# A helical minibinder against the probable galaptin LEC-8

A glutamate sits on the strands of the probable galaptin LEC-8, a negative charge among leucine, isoleucine and lysine side chains. Loops bearing proline and aromatic rings complete the site. The binder is a helical protein of 71 residues. All structures and binding outcomes here come from computer prediction, and none is measured in an experiment.

Target sequence: MHTINSPDVPSAHAIREQLRAGSEIHVRGHVTHKHHKDFSVELLSGPHIVLHVNFRFEHDHIVAMNTCTNGAWGAEIRHHNPLKHHDHFNLSIHVHEGYYHISVNGEHLADFPHRFPVESVQAIGLKGAAHIDEISFSGFEFGVDWNSQHDFGHAGYNSYGTETYVAPVFQETHSYNAYF

Starting binder: REIVENEFTFTAFILRRYYTPSEAKELARRFAERHGFSFEVVLEVFREIFKGDGNLYELAERLYRRLERDR

This is the structural model for those sequences.
């Protein structure tokens, strides 16, 4: 299990294990809301936002979900936002074969069908009016041997619908902070 | 370790989405030291990433080529 404690907002953090069906991501924090703001949790594959979960509190009071591939947003899926100003939350993202099962505080919010390869997700991003206490990752396999890690890399990512981008090779010590 | 083009594309995306132009100098210093590039060239590249319009992938490819020539 991997845990990130008190990450800054905004920030992006490597997910050190490959996501697969059965993987779980839990984001615990509270809404800081100070001037009609929103917050987002995002799963990233290179310059692609595989899953964008945006909690809005001003005009719509919705949760908007989408994918952004090569800078182009797809069709937005909207649900009622169960959170209010200063609410504490646990956002749960369970990876299933066909979709992400998304819950807030133990209550189902949405199923978001996969639009981009789950295996290509490399990072989680945080933006907006939230304070995050913890991100935890469970339901991953322990250790991938050297040969399996090489097999994950380029072949899997190239086959999923973006011919102009090849995701970086997944490595357990690789993080976005490693570029700086 | 030598950075490759797609790793640079990801770096560019992260800069634009999660960092601000005011951080460009410090981040460029770290990046230049880590990867063995000229600080001045990296700073120019990062500033273009923050200001750039259009397709980030195309911008990152062009800027990566400039970094490679500086090496």
């Amino acid at each position: 299990m991997h845990t990130i404690n008190s990450p800054d907002v905004p920030s992006a953090h490597a997910i050190r294990e490959q996501l697969r069906a059965g993987s779980e991501i839990h984001v615990r924090g509270h809404v800081t809301h100070k001037h009609h703001k929103d917050f987002s949790v995002e799963l990233l594959s290179g310059p692609h936002i595989v899953l964008h979960v945006n909690f809005r509190f001003e005009h719509d009071h919705i949760v908007a979900m989408n994918t952004c591939t090569n800078g182009a947003w797809g069709a937005e899926i909207r649900h009622h936002n169960p959170l209010k100003h200063h609410d504490h939350f646990n956002l749960s993202i369970h990876v299933h074969e066909g979709y992400y099962h998304i819950s807030v505080n133990g209550e189902h919010l949405a199923d978001f069908p996969h639009r981009f390869p789950v295996e290509s997700v490399q990072a989680i991003g945080l933006k907006g009016a939230a304070h995050i206490d913890e991100i935890s990752f469970s339901g991953f396999e322990f250790g991938v041997d050297w040969n399996s890690q090489h097999d994950f890399g380029h072949a899997g990512y190239n086959s999923y619908g973006t011919e102009t981008y090849v995701a970086p090779v997944f490595q357990e010590t690789h993080s976005y902070n490693a570029y700086f | 370790r030598e950075i490759v083009e797609n790793e640079f594309t990801f770096t560019a995306f992260i800069l634009r989405r999660y960092y601000t132009p005011s951080e460009a100098k410090e981040l460029a210093r770290r990046f230049a030291e880590r990867h063995g590039f000229s600080f001045e060239v990296v700073l120019e590249v990062f500033r273009e990433i923050f200001k750039g319009d259009g397709n980030l992938y195309e911008l990152a490819e062009r800027l990566y080529r400039r970094l490679e020539r500086d090496r």

In the starting model, the binder's first helix lies across the site. Its R17 forms a salt bridge with the target's E42, its Y18 hydrogen-bonds to the same glutamate, and its F10 and F13 cover neighbouring surface. Every swap below is in the binder, and each variant is made from, and compared with, the best design so far.

## The first helix and the binder's outer positions

The grip of the I3->M, I14->L, Y18->I variant on the target is predicted to loosen sharply. No reliable bound arrangement emerges. Binder Y18 originally rests against the target's S11, A12, L44, G125 and K127, while I14 only grazes the target and I3 has no regular partner. Isoleucine lacks tyrosine's reach and its hydroxyl for E42, making Y18->I the likeliest cause.

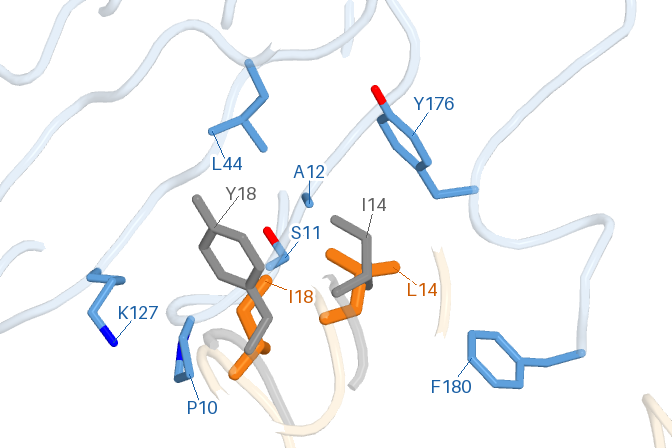
Y18->I and I14->L near target S11, A12, L44 and K127, with old side chains gray, new ones orange and target residues blue. These views use one predicted model apiece and draw its polar contacts as dashes; some don't hold up in repeat predictions, and the text doesn't count them.

Here T20->S and Y57->E are examined. Predicted binding is essentially unaffected. The binder shifts somewhat, but neither the loop position 20 nor position 57 on the fourth helix holds a lasting contact before or after.

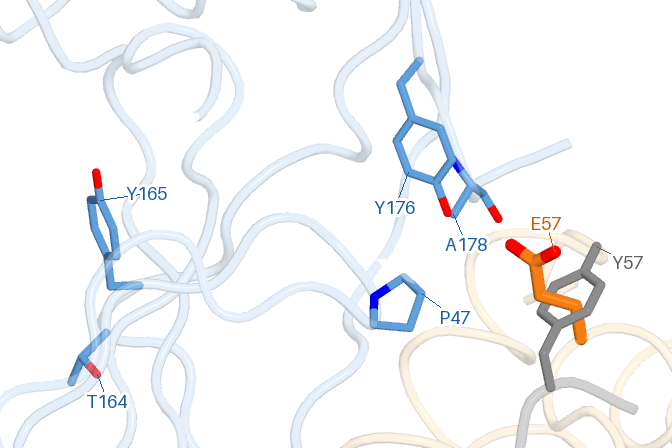
Y57->E with target P47, Y165 and Y176.

R1->Y, E7->G and R17->Y leave the modelled hold far looser. The binder can no longer be placed with confidence. Its R17 normally pairs with the target's E42, lies along I49 and hydrogen-bonds to the backbone of K127. Tyrosine cannot supply that positive charge. Glycine at 7 may also weaken the helix where E7 meets target H174.

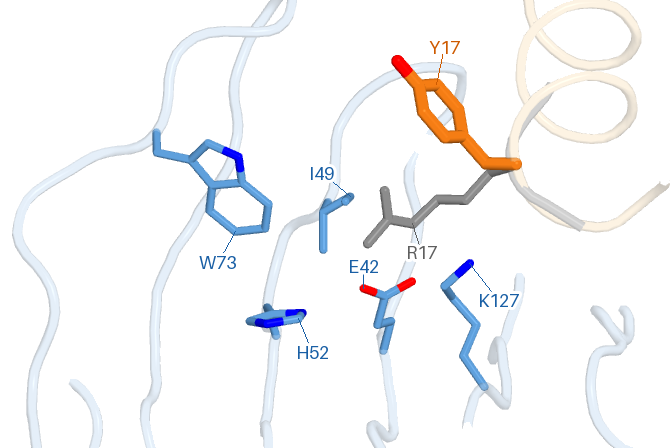
R17->Y with target E42, I49 and K127.

The predicted grip of the Y57->E, D70->E variant neither tightens nor loosens appreciably. Both fourth-helix positions stay without a regular target partner, despite some movement of the binder.

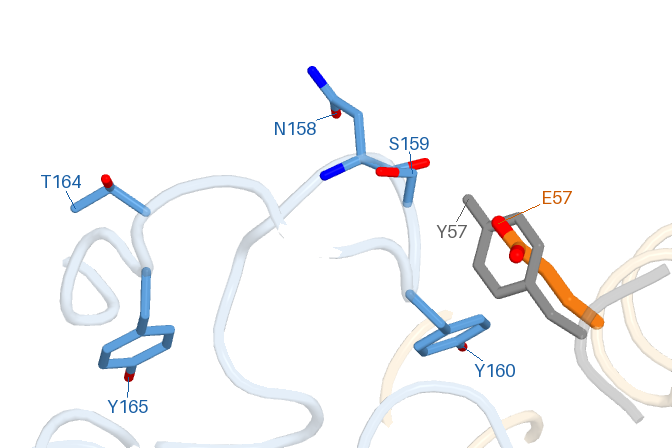
Y57->E with target Y160, T164 and Y165.

Next come R34->A and N55->V. Computed binding is about the same, although the binder docks differently. R34, on the second helix, gives up only a faint touch on the target's F180, and loop position 55 engages nothing either way. The starting design remains the base.

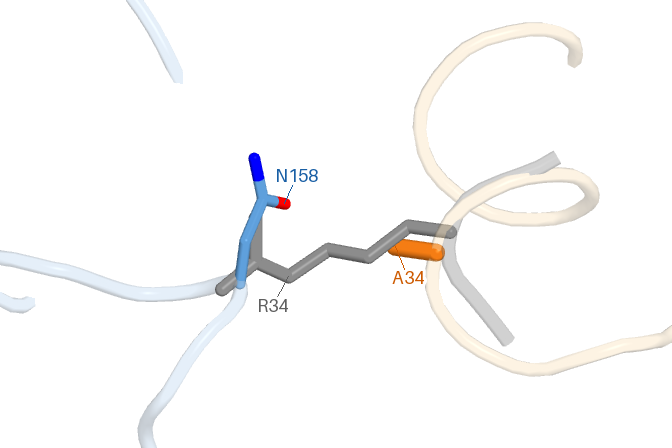
R34->A with target N158.

## The P47 loop and the surface around it

T9->V and L27->Y leave the predicted hold tighter. Binder V9 settles against the target's P47, which T9 does not engage; replacing a hydroxyl with a methyl plausibly suits proline's nonpolar ring. On the second helix, Y27 meets target F152, whereas L27 meets F180. As the binder repositions, its Y19 also gains the target's S11 and a hydrogen bond to the A12 backbone. Credit cannot be divided between the swaps, and both enter the best design so far.

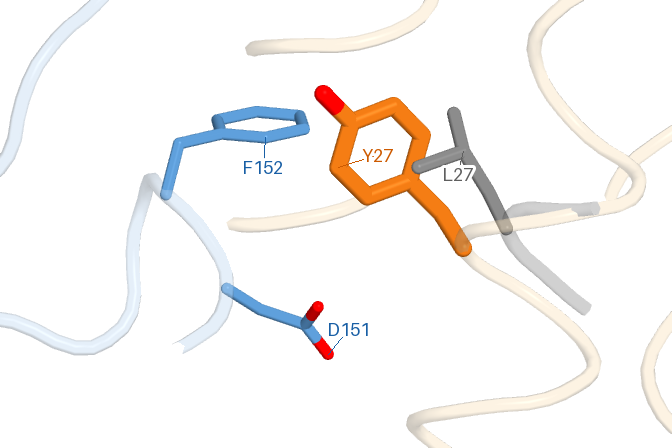
L27->Y with target D151 and F152.

The grip of the F13->Q, S22->E variant is expected to loosen greatly. The model finds no dependable docking. Binder S22 has no regular partner, but F13 covers the target's P47 and I49, a nonpolar patch that a polar amide probably serves poorly.

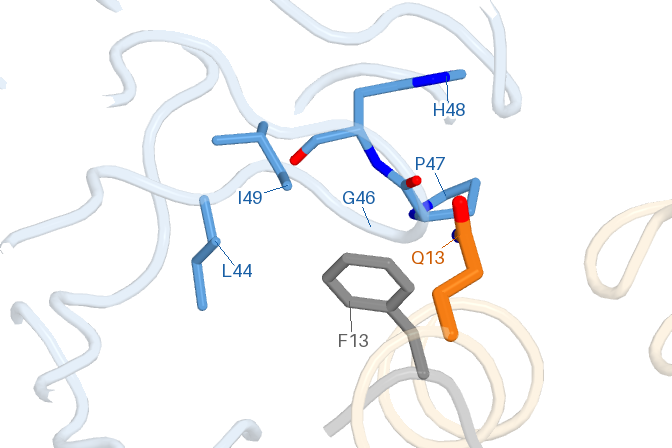
F13->Q with target L44, P47 and I49.

Here F13->W, R34->Q and N55->L are examined. Predicted binding is much diminished. Binder W13 keeps the target's P47 and I49 and adds L44 and a hydrogen bond to the P47 backbone. Yet binder R17 stops leaning on target K127, and binder Y19 loses S11 and A12. The larger ring may displace the helix, though the other swaps also alter light contacts with target H154 and N70.

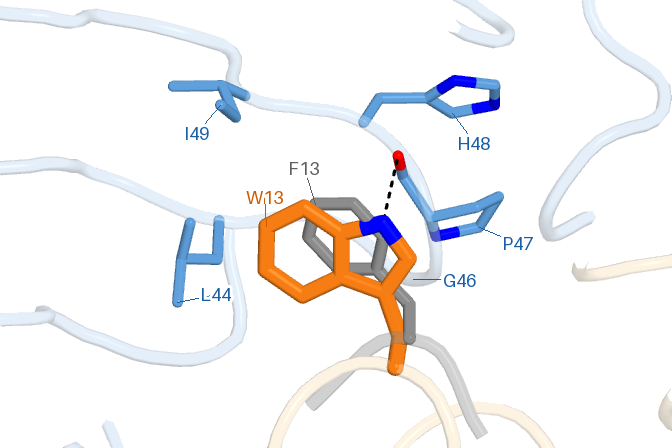
F13->W with target L44, P47 and I49.

R17->Y and Y57->H leave the computed hold far looser. No trustworthy complex forms. Binder Y57 by now rests against the target's P47 and N70, so its replacement may matter. Still, both variants carrying R17->Y fare this way, which points to the lost salt bridge with target E42.

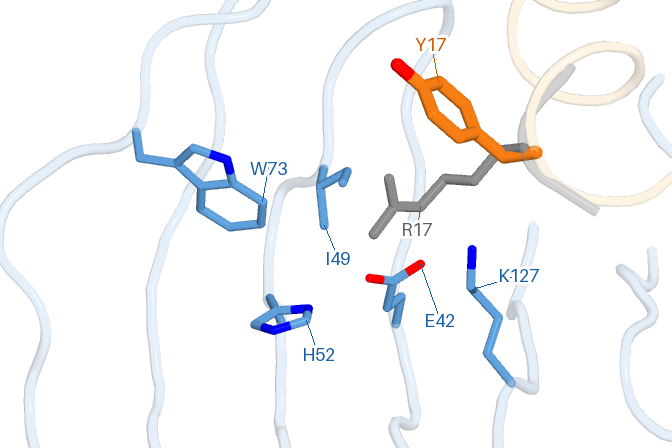
R17->Y with target E42, H52 and K127.

## The strand face and its rim

The predicted grip of the I3->L, E7->N variant loosens sharply. The old residues only brush the target's Y157 and, for E7, H154; the new ones hold nothing. Binder F10 slides from target Q122 to P47, and binder Y19 loses its contacts. The slight local losses hardly explain the result, though asparagine's low helix propensity could contribute.

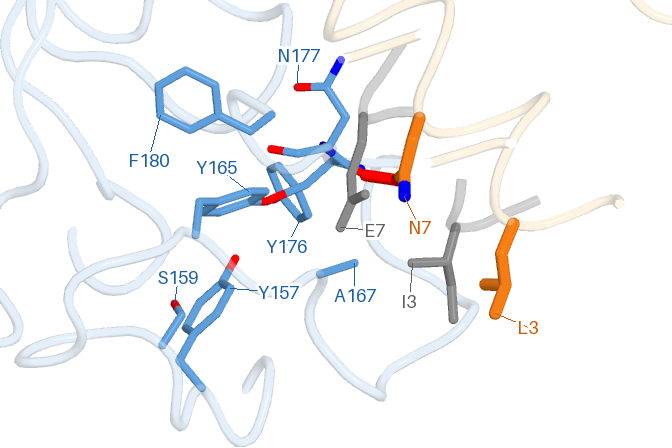
E7->N and I3->L with target Y157, Y165 and Y176.

Now F10->Y and R30->K are examined. Modelled binding is greatly diminished. Binder Y10 keeps the target's G46 but loses Q122, and K30 does not preserve the salt bridge from R30 to target D151. Binder Y18 also slips off target L126. The added hydroxyl may fit badly at position 10, but either swap could be responsible.

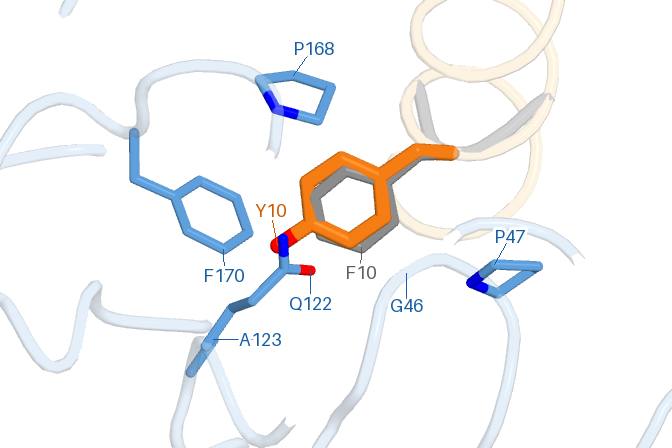
F10->Y with target G46, P47 and Q122.

Y18->F, Y27->L and R34->K leave the expected hold far looser. The binder's position becomes uncertain. F18 keeps a ring but has no hydroxyl for the target's E42, while L27 removes the ring that meets target F152. Since the starting design docks with L27, the missing hydroxyl is the stronger suspect.

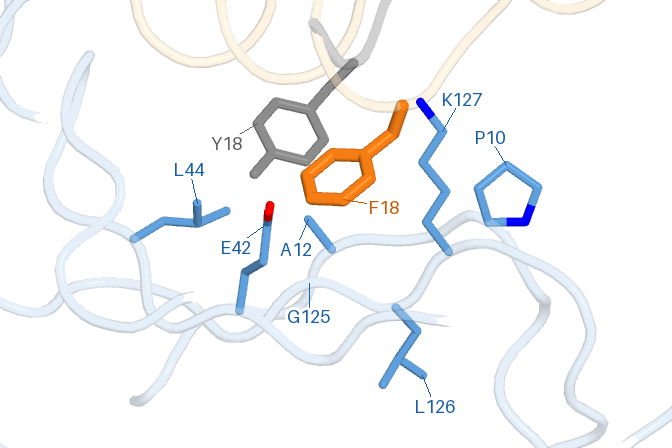
Y18->F with target E42, L44 and K127.

The grip of the V45->A, Y57->E variant is predicted to tighten. Position 45, on the third helix, stays clear of the target, and E57 keeps target P47 while losing N70. These contacts do not explain the gain. Earlier variants with Y57->E show no clear change, so alanine may help by adjusting the binder's own helix packing. Both swaps are carried forward.

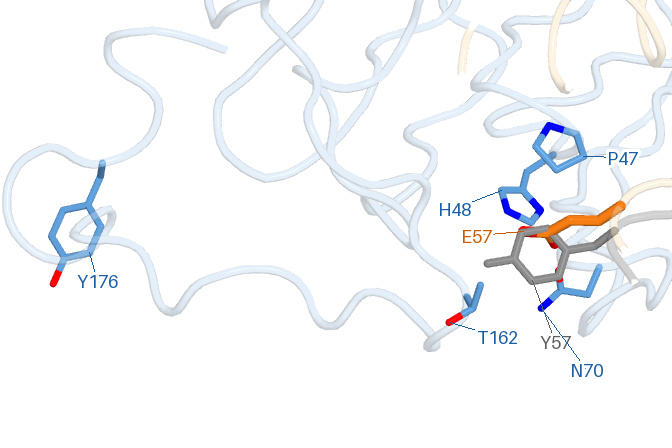
Y57->E with target P47, H48 and N70.

## The F152 loop and the neighbouring strands

Here E7->H, R30->P and E61->Q are examined. Predicted binding is enhanced. Where E7 merely skims the target's Y160, H7 lies against F152 and G153 and hydrogen-bonds to the G153 backbone, a pairing suited to a flat, polar ring. Binder P30 gives up arginine's salt bridge with target D151 but sits against H150 and D151. Binder E26 and Y27 also reach H150, while Q61 stays off the interface. The closer fit to this loop apparently outweighs a new proximity of like charges, binder R34 and target R16. All three swaps join the best design so far.

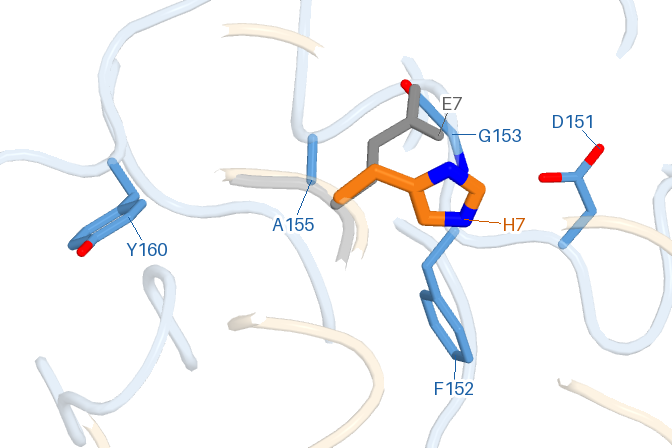
E7->H with target D151, F152 and G153.

Y18->L and P30->S leave the modelled hold far looser. No convincing complex results. Serine replaces the binder ring resting on target H150 and D151, and leucine cannot hydrogen-bond to target E42. Isoleucine, phenylalanine and leucine at 18 all lack the hydroxyl and all accompany large losses, though none is tested alone.

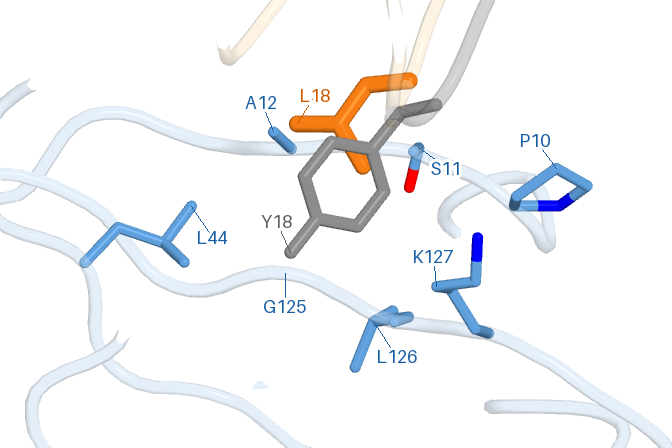
Y18->L with target A12, L44 and K127.

The predicted grip of the I3->N, Y27->S variant loosens. Binder N3 picks up the target's E163, but S27 loses tyrosine's contacts with H150 and F152, and binder H7 comes away from F152 and G153. This suggests that the rings at 7 and 27 hold the loop together.

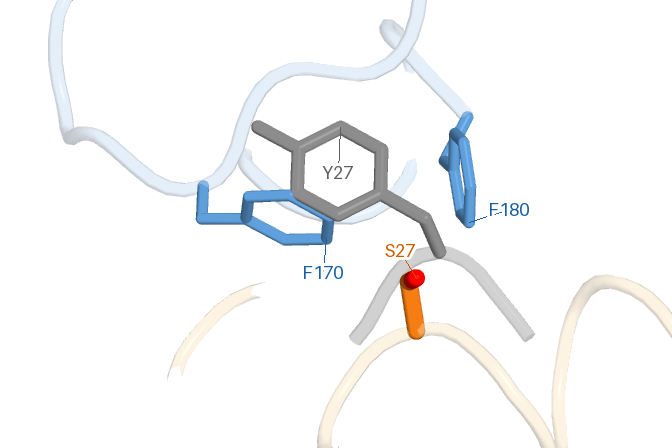
Y27->S with target F170 and F180.

Here F10->L and E57->Y are examined. Computed binding is enhanced. Binder L10 keeps the target's G46, Q122 and F152 while giving up L44 and A123. Elsewhere, binder I14 gains L44, N6 hydrogen-bonds to Q122 and I3 reaches Y157, so the smaller side chain may let the helix seat better. The restored Y57 adds target N70 and Y160 to P47, and could equally account for the gain. Both swaps are kept.

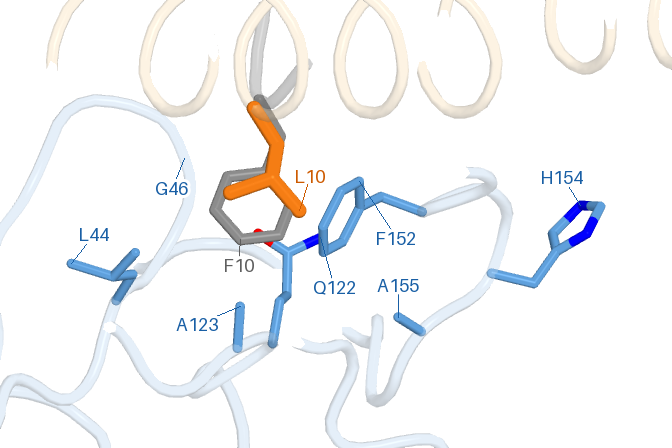
F10->L with target G46, Q122 and F152.

## What the site asks of a binder

This last variant is the best overall, with a confidently modelled interface and far better predicted binding than the start. It differs from the start by E7->H, T9->V, F10->L, L27->Y, R30->P, V45->A and E61->Q.

Final binder: REIVENHFVLTAFILRRYYTPSEAKEYARPFAERHGFSFEVVLEAFREIFKGDGNLYELAQRLYRRLERDR

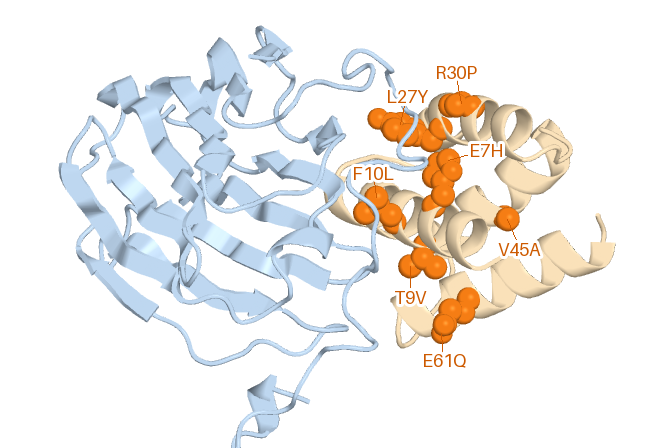
The final complex, with the target pale blue, the binder pale orange and side chains that differ from the start as orange spheres.

The predictions favor a helix that presents arginine at 17 and tyrosine at 18 to the target's E42, pairing a charge and a hydroxyl with it while covering the surrounding strands. Beside them, they favor moderately sized nonpolar side chains: valine at 9 and phenylalanine at 13 over target P47 and I49, leucine at 10 by G46 and Q122, and isoleucine at 14 on L44. The target's loop from H150 to G153 is best matched by binder H7, Y27 and P30, and binder Y57 can span target P47, N70 and Y160.

Since the swaps come in groups, these preferences are inferences. The predictions argue against removing the charge at 17 or the hydroxyl at 18, placing a polar or bulkier residue at 13, adding a hydroxyl at 10, or shrinking the ring at 27. A new local contact is not enough when the binder loses its seat elsewhere.